# Fitting a nanobody to an MmcB-related protein

The surface this nanobody covers is a stretch of beta strands, with neighbouring loops and part of a helix, where acidic side chains lie among hydrophobic ones. It belongs to a Rhodobacterales protein related to the DNA repair protein MmcB.

Target sequence, possibly one domain of the protein: MTLDLQPGQKLARGVSRHLLAHGFVSVEEFVPTRGLRVDVMGLGPKGELWVIECKSSRADYLTDSKWQGYLDWCDRFFWAVDTDFPTDLLPEETGLIIADAYDAEIIRMAPEDKLAPARRKKMIQKFATDTARRLQALRDPRI

Starting nanobody: DVQLQASGGGSVQAGGSLRLSCVASQNLDIFRMVGWYRQVPGSQRERVALIFSTRPFYAGSVEGRFTISRDNAKNSIYLQMNNLKPEDSAVYYCRARSGGSYWGQGTQVTVSS

Predicted starting complex, target first:
Amino acid sequence: MTLDLQPGQKLARGVSRHLLAHGFVSVEEFVPTRGLRVDVMGLGPKGELWVIECKSSRADYLTDSKWQGYLDWCDRFFWAVDTDFPTDLLPEETGLIIADAYDAEIIRMAPEDKLAPARRKKMIQKFATDTARRLQALRDPRI
Amino acid sequence: DVQLQASGGGSVQAGGSLRLSCVASQNLDIFRMVGWYRQVPGSQRERVALIFSTRPFYAGSVEGRFTISRDNAKNSIYLQMNNLKPEDSAVYYCRARSGGSYWGQGTQVTVSS
């Protein structure tokens, strides 16, 4: 049930809906490399790769000491937060999305730092493989 | 299905004020987001102000000078523009969104120095 989602999952759903309206497909809890998991990876029609990290509270943001590592795995990086979040905490050189469980809006477009072509190709292949595996599991659950 | 009618544009000297209005054809409170955008010829439309739920957001270039508000009883969205500058000259469009987006036809604002 989508209404039983945790706060961060609600943000991710609104983000994914917004991205789809802009021609981006997305997957939650994507692993670009071992030891690193991003909340949402978006894939655009020209191979654009966007990482969106969902933060539900000040404490959630302040305890994240590793987010700069995500910058090596995307063309643009965004924070996604709800309307109650203290947005002034967030670094100005990153993107900002306001979201809830049903929709989102890009408030500040992230600066672009394009991935190297080889890394882009690898990430698109991993995106395709991960999503295909998830689709198979959904259609043929072992339960 | 939803129509938005924007008005209140005009010509004003730098430092002046204008109030834009946007009237919706049906109950405004069904829209999770309302906003004002502007466009100069040859450029992309840019967001000026947005209310998401109850929280306003402003472009940095207008913060402190512009105020967005909504009046659900009048099905209206407003933009109070104070201390206007020549660079604020543009066609201003209102927007309402809940799932799909609806746009007003635009109203011209011209600020002369």

Every structure and outcome here is a prediction, with no measured affinity behind it. Residues are numbered sequentially along each chain, not by an antibody scheme. Each design changes the binder, usually in its binding loops (CDR1 to CDR3), and is compared with the baseline, the best design so far.

## CDR2 and CDR3 across the strands

Problem: How do p.Phe52Met and p.Phe57Met, both in CDR2, fare together?

Solution: The modelled interface deteriorates sharply. In the baseline, binder Phe52 lies over a target patch that includes Ile98, Ala99 and Ala104, while binder Phe57 meets target Ile98 and Ile107. With methionines, the nanobody cannot be placed reliably. Flexible chains may be poor substitutes for flat rings, though neither change is tested alone.

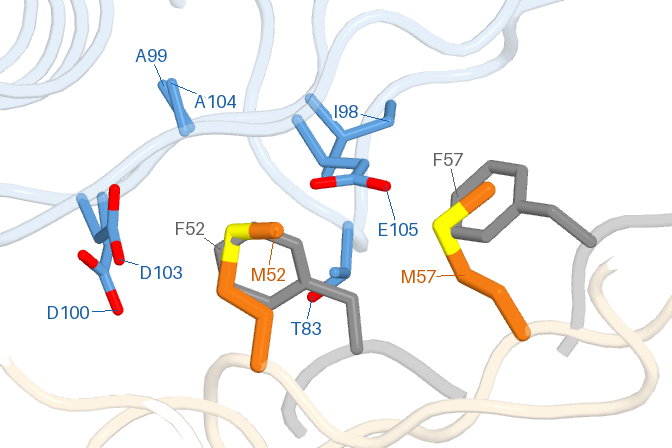
Changes p.Phe52Met and p.Phe57Met, with old side chains gray, new ones orange and target residues, including Ile98 and Ala104, blue. In every panel, a dashed line is a polar contact in that particular model; the text follows the consensus of the predictions, so the two can differ.

Problem: What follows from p.Ser98Ala in CDR3?

Solution: The modelled interface improves, and Ala98 enters the baseline. Neither serine nor alanine touches the target consistently. Elsewhere, binder Leu50 gains packing against target Ile107 and binder Arg97 loses its hydrogen bond to target His18, among other shifts that do not clearly explain the gain.

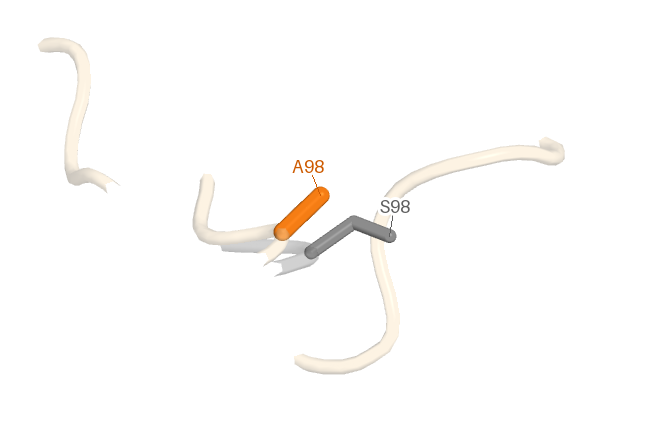
Change p.Ser98Ala, with no target residue near enough to draw.

Problem: What happens when CDR2 takes p.Phe52Trp and p.Arg55Tyr?

Solution: This design underperforms greatly in silico. Binder Phe52 fits against the strands, and binder Arg55 hydrogen-bonds to target Thr87 and the backbone of Thr83 and Phe85. Their replacements leave no dependable binding arrangement. Extra bulk, lost hydrogen bonds or both could be responsible.

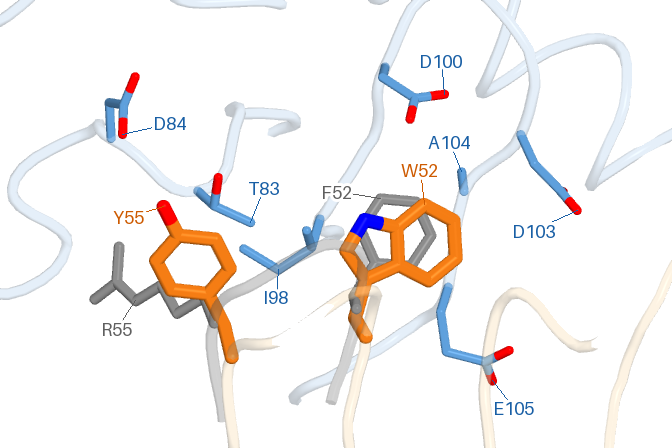
Changes p.Phe52Trp and p.Arg55Tyr near target Thr83, Asp84 and Ile98.

Problem: Where does p.Arg97Pro in CDR3 lead?

Solution: The modelled interface deteriorates severely. Binder Arg97 forms salt bridges with target Asp103 and Glu105 and a hydrogen bond to the backbone of Ala104. With proline, the nanobody's position becomes uncertain. Proline has neither charge nor a hydrogen-bond donor, and it may also distort the loop.

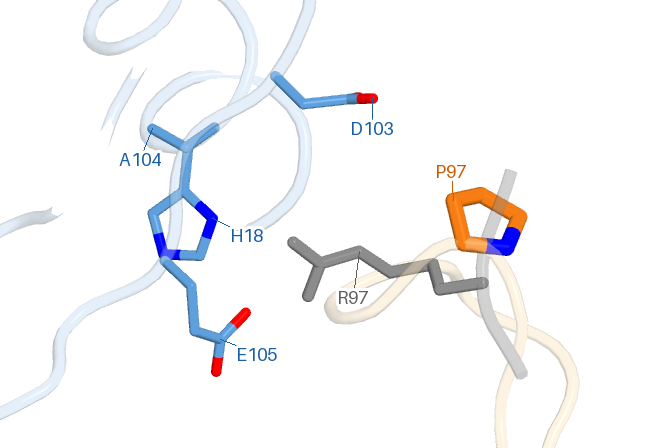
Change p.Arg97Pro beside target His18, Asp103, Ala104 and Glu105.

Problem: What comes of pairing p.Leu50Phe in CDR2 with p.Arg97Lys?

Solution: The pair outperforms the baseline in silico, and both changes are kept. Binder Phe50 rests on target Ile107, as leucine does. Binder Lys97 retains the links to target Asp103 and Ala104, trades the Glu105 salt bridge for packing, and hydrogen-bonds to His18. Binder Arg55 also gains a salt bridge with target Asp84 while losing hydrogen bonds nearby. This design alone cannot divide the credit.

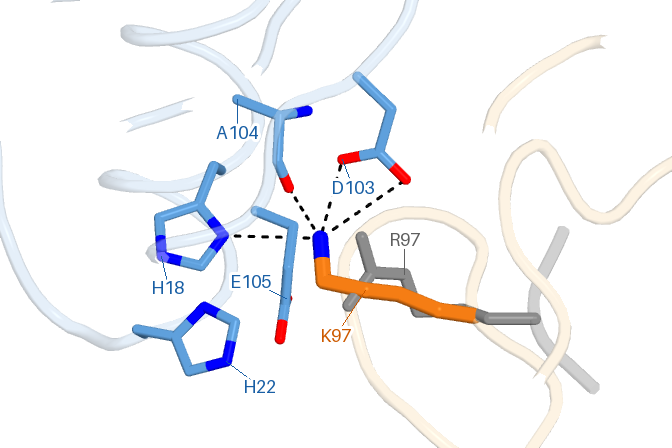
Change p.Arg97Lys among target His18, His22, Asp103 and Glu105.

## Around the target's Asp100 and Glu105

Problem: How does p.Arg32Trp in CDR1 compare?

Solution: It underperforms in silico. Tryptophan covers target Asp100, Tyr102 and Asp103 just as arginine does, but a hydrogen bond replaces the salt bridge to Asp100. A neutral donor appears to suit this carboxylate less well than a positive charge.

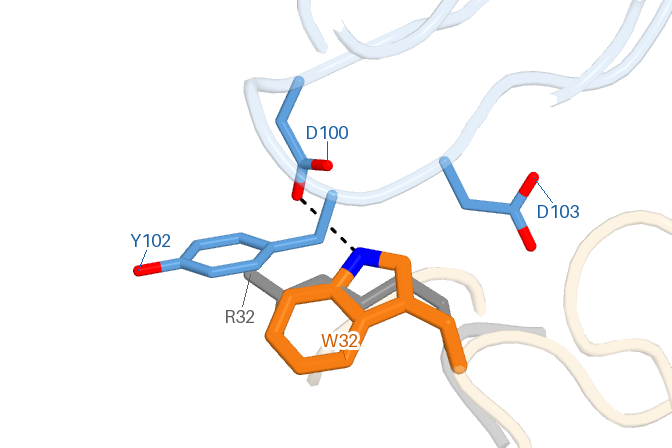
Change p.Arg32Trp beside target Asp100, Tyr102 and Asp103.

Problem: What is the effect of p.Arg55Leu in CDR2 with p.Arg95Lys in CDR3?

Solution: The modelled interface deteriorates markedly. Binder Leu55 still touches target Thr83, but cannot hydrogen-bond to its backbone or pair with Asp84. Binder Lys95 loses arginine's salt bridge to target Glu105, although binder Lys97 picks one up. Either change could account for the decline.

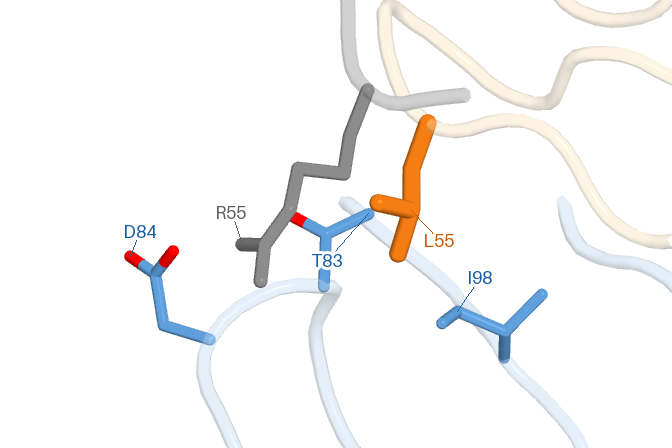
Change p.Arg55Leu near target Thr83, Asp84 and Ile98.

Problem: What does p.Arg95Met do?

Solution: The design underperforms in silico. Methionine makes no lasting target contact, whereas arginine pairs with target Glu105. Binder Lys97 again forms a salt bridge to that glutamate, apparently without making up the loss.

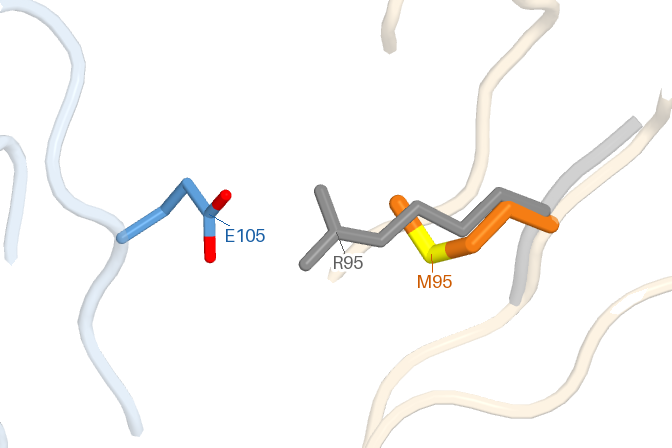
Change p.Arg95Met with target Glu105.

Problem: How does p.Arg95Lys fare alone?

Solution: The modelled interface deteriorates. This time lysine keeps the salt bridge to target Glu105, and binder Tyr37 adds a hydrogen bond to it. Charge alone therefore seems insufficient, and arginine's reach or forked tip may matter. The larger decline when p.Arg55Leu accompanies this change suggests that the leucine carries its own cost.

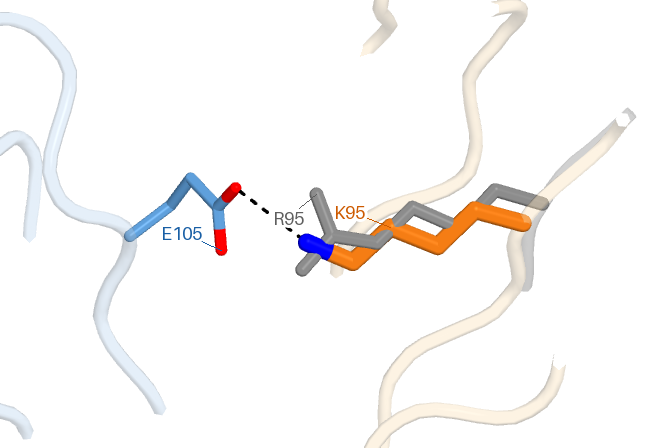
Change p.Arg95Lys with target Glu105.

Problem: Back in CDR1, what results from p.Arg32Val?

Solution: In silico, it underperforms by a wide margin. Valine touches only target Asp103, giving up the salt bridge to Asp100 and the packing against Asp100 and Tyr102. Losing reach as well as charge may explain why it costs more than tryptophan.

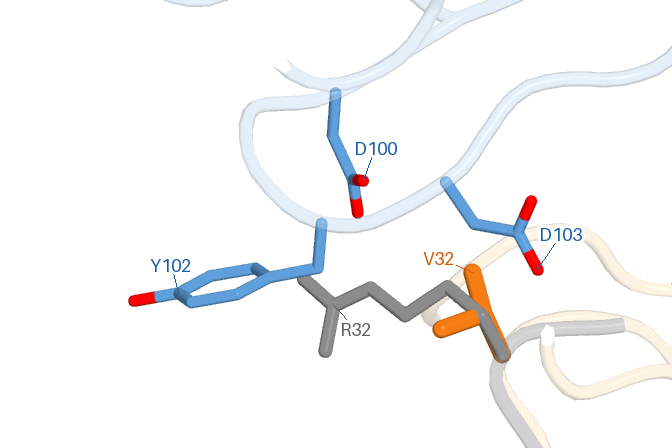
Change p.Arg32Val near target Asp100, Tyr102 and Asp103.

Problem: How does the interface respond to p.Ser53Glu in CDR2?

Solution: The modelled interface deteriorates steeply. Binder Ser53 only grazes target Asp100, and glutamate brings a negative charge close to that aspartate. Repulsion is the likely cause, so even a position with little contact can restrict the choice of side chain.

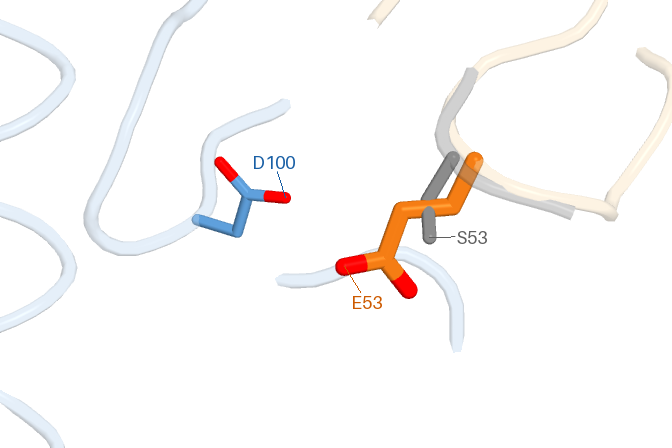
Change p.Ser53Glu beside target Asp100.

Problem: What about p.Arg32Leu?

Solution: Leucine underperforms heavily in silico. Arginine pairs with target Asp100 and lies against Tyr102 and Asp103, whereas this design settles into no trustworthy placement. As with tryptophan and valine, the missing positive charge is a plausible contributor.

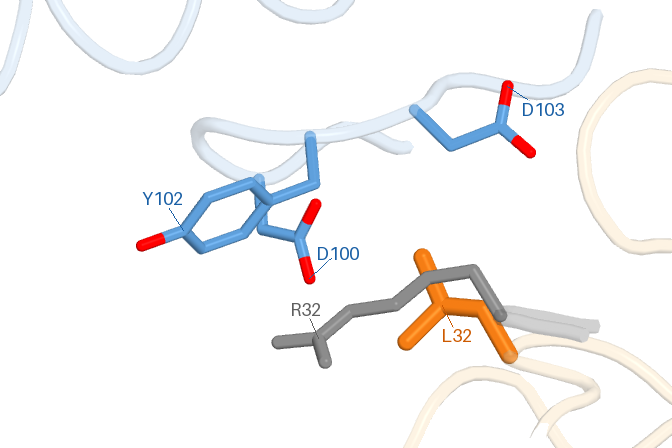
Change p.Arg32Leu with target Asp100, Tyr102 and Asp103.

## Around the target's Asp103

Problem: With binder Phe50 in place, what does p.Lys97Arg do?

Solution: The modelled interface deteriorates greatly. Arginine regains the salt bridge to target Glu105 but loses the hydrogen bond to His18, and the backbone of binder Gly99 lets go of target Asp103. This isolates position 97 and favors lysine in this setting, perhaps because its compact tip fits better between helix and strand.

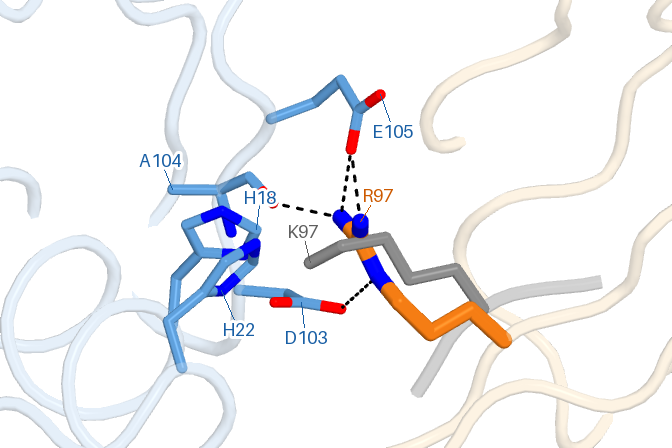
Change p.Lys97Arg among target His18, His22, Asp103 and Glu105.

Problem: What follows from p.Met33Ile in CDR1?

Solution: It outperforms in silico, and Ile33 joins the baseline. Methionine leans on target Glu105, while isoleucine leans on Asp103, and Tyr37 of the binder framework gains a hydrogen bond to target Glu105. The shorter, branched side chain may leave that glutamate more room for polar partners.

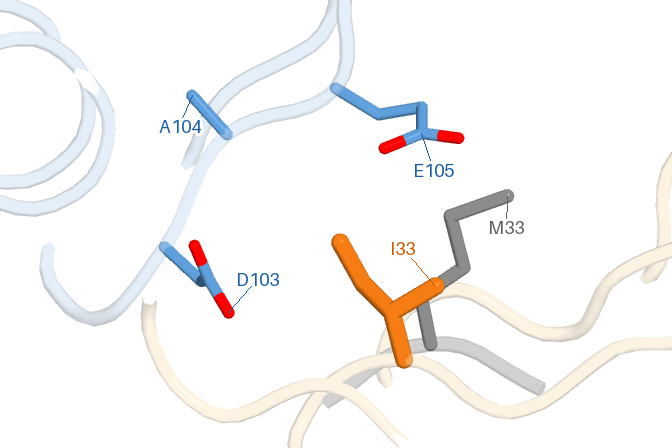
Change p.Met33Ile near target Asp103, Ala104 and Glu105.

Problem: How does p.Gly99Ser in CDR3 compare?

Solution: The design underperforms in silico. Both residues hydrogen-bond to target Asp103 through their backbone, so the contacts offer no explanation. Glycine may allow a loop shape that serine adopts less easily.

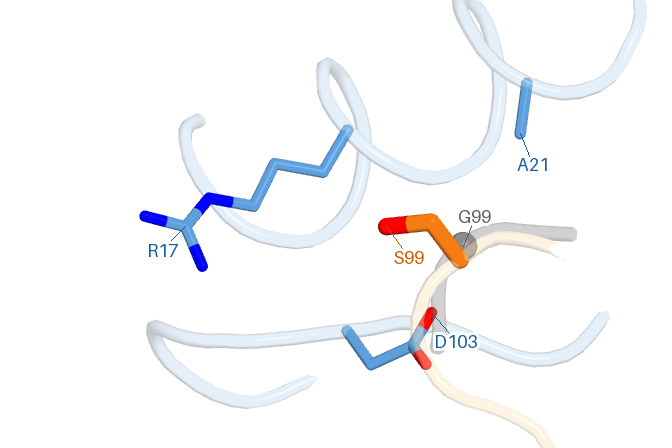
Change p.Gly99Ser near target Arg17, Ala21 and Asp103.

## The strand face and its borders

Problem: Where does p.Phe52Val in CDR2 lead?

Solution: The modelled interface deteriorates sharply. Valine still meets target Thr83 and Ile98 but no longer reaches Ala99, Asp100, Asp103, Ala104 or Glu105. The ring's broad coverage seems important. Size alone may not suffice, since the design with tryptophan also fares poorly, though it carries a second change.

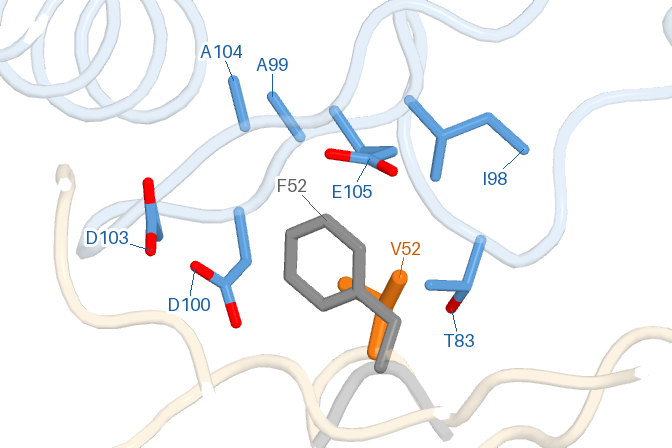
Change p.Phe52Val with target Thr83, Ile98, Ala99 and Ala104.

Problem: What happens with p.Lys97Asn in CDR3?

Solution: Asparagine underperforms drastically in silico. It merely brushes target Glu105, losing lysine's bonds to His18, Asp103 and the Ala104 backbone. Binder Ile33, Tyr37 and Gly99 lose contacts too, which suggests that the long, charged lysine helps hold its surroundings in place.

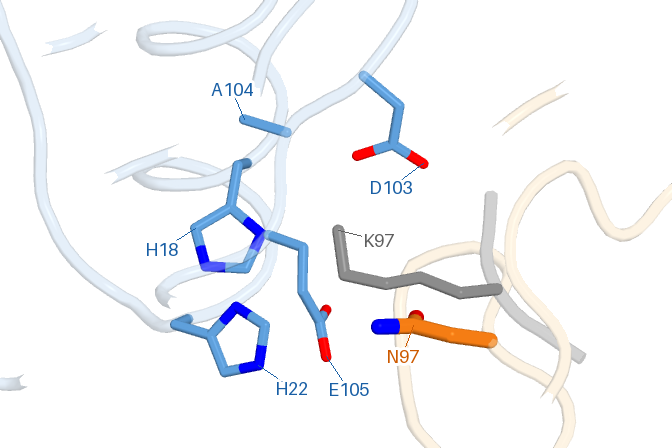
Change p.Lys97Asn with target His18, Asp103, Ala104 and Glu105.

Problem: How do p.Arg55Thr and p.Phe57Asn fare together in CDR2?

Solution: The modelled interface deteriorates. Binder Thr55 stays against target Thr83 but lacks the backbone hydrogen bond and the Asp84 salt bridge. Binder Asn57 gives up phenylalanine's packing on target Thr83 and only skims Ile107. Binder Arg47 also loses its bonds to target Glu105 and Ile106. The effects of the two changes cannot be separated.

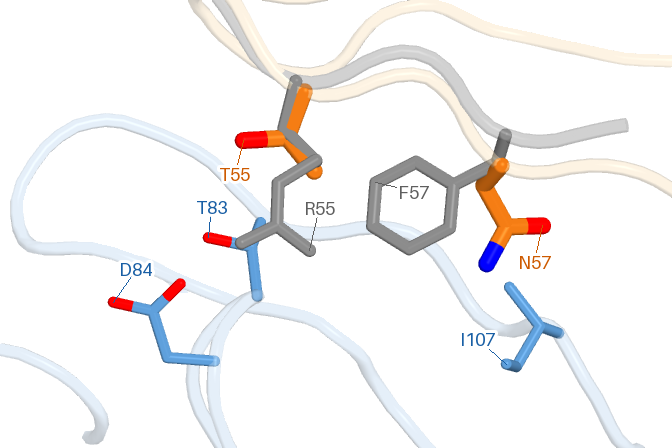
Changes p.Arg55Thr and p.Phe57Asn near target Thr83, Asp84 and Ile107.

## The whole interface

The best design carries p.Met33Ile, p.Leu50Phe, p.Arg97Lys and p.Ser98Ala. It far outperforms the starting nanobody in silico, and its interface is predicted with confidence.

Final sequence: DVQLQASGGGSVQAGGSLRLSCVASQNLDIFRIVGWYRQVPGSQRERVAFIFSTRPFYAGSVEGRFTISRDNAKNSIYLQMNNLKPEDSAVYYCRAKAGGSYWGQGTQVTVSS

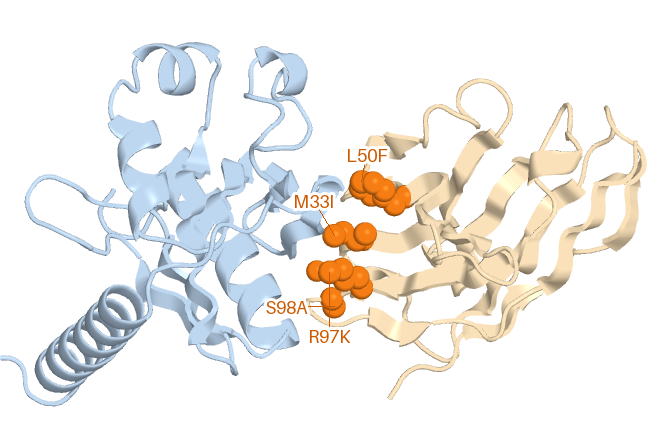
The final complex, with the target pale blue, the binder pale orange and side chains that differ from the start as orange spheres.

Against this target, the predictions favor an aromatic centre surrounded by positive charges. Binder Phe52 spreads across the strands, flanked by Phe50 and Phe57. The binder's Arg32, Arg55, Arg95 and Lys97 pair with the target's Asp100, Asp84, Glu105 and Asp103, respectively, and the binder's Tyr37 and Arg47 also engage target Glu105.

The kind of positive residue matters: arginine is preferred at binder position 95 and lysine at 97. The predictions also favor isoleucine at 33, alanine at 98 and glycine at 99. They disfavor the neutral replacements tried at 32, 95 and 97, a small side chain at 52, and a negative charge at 53 beside the target's Asp100.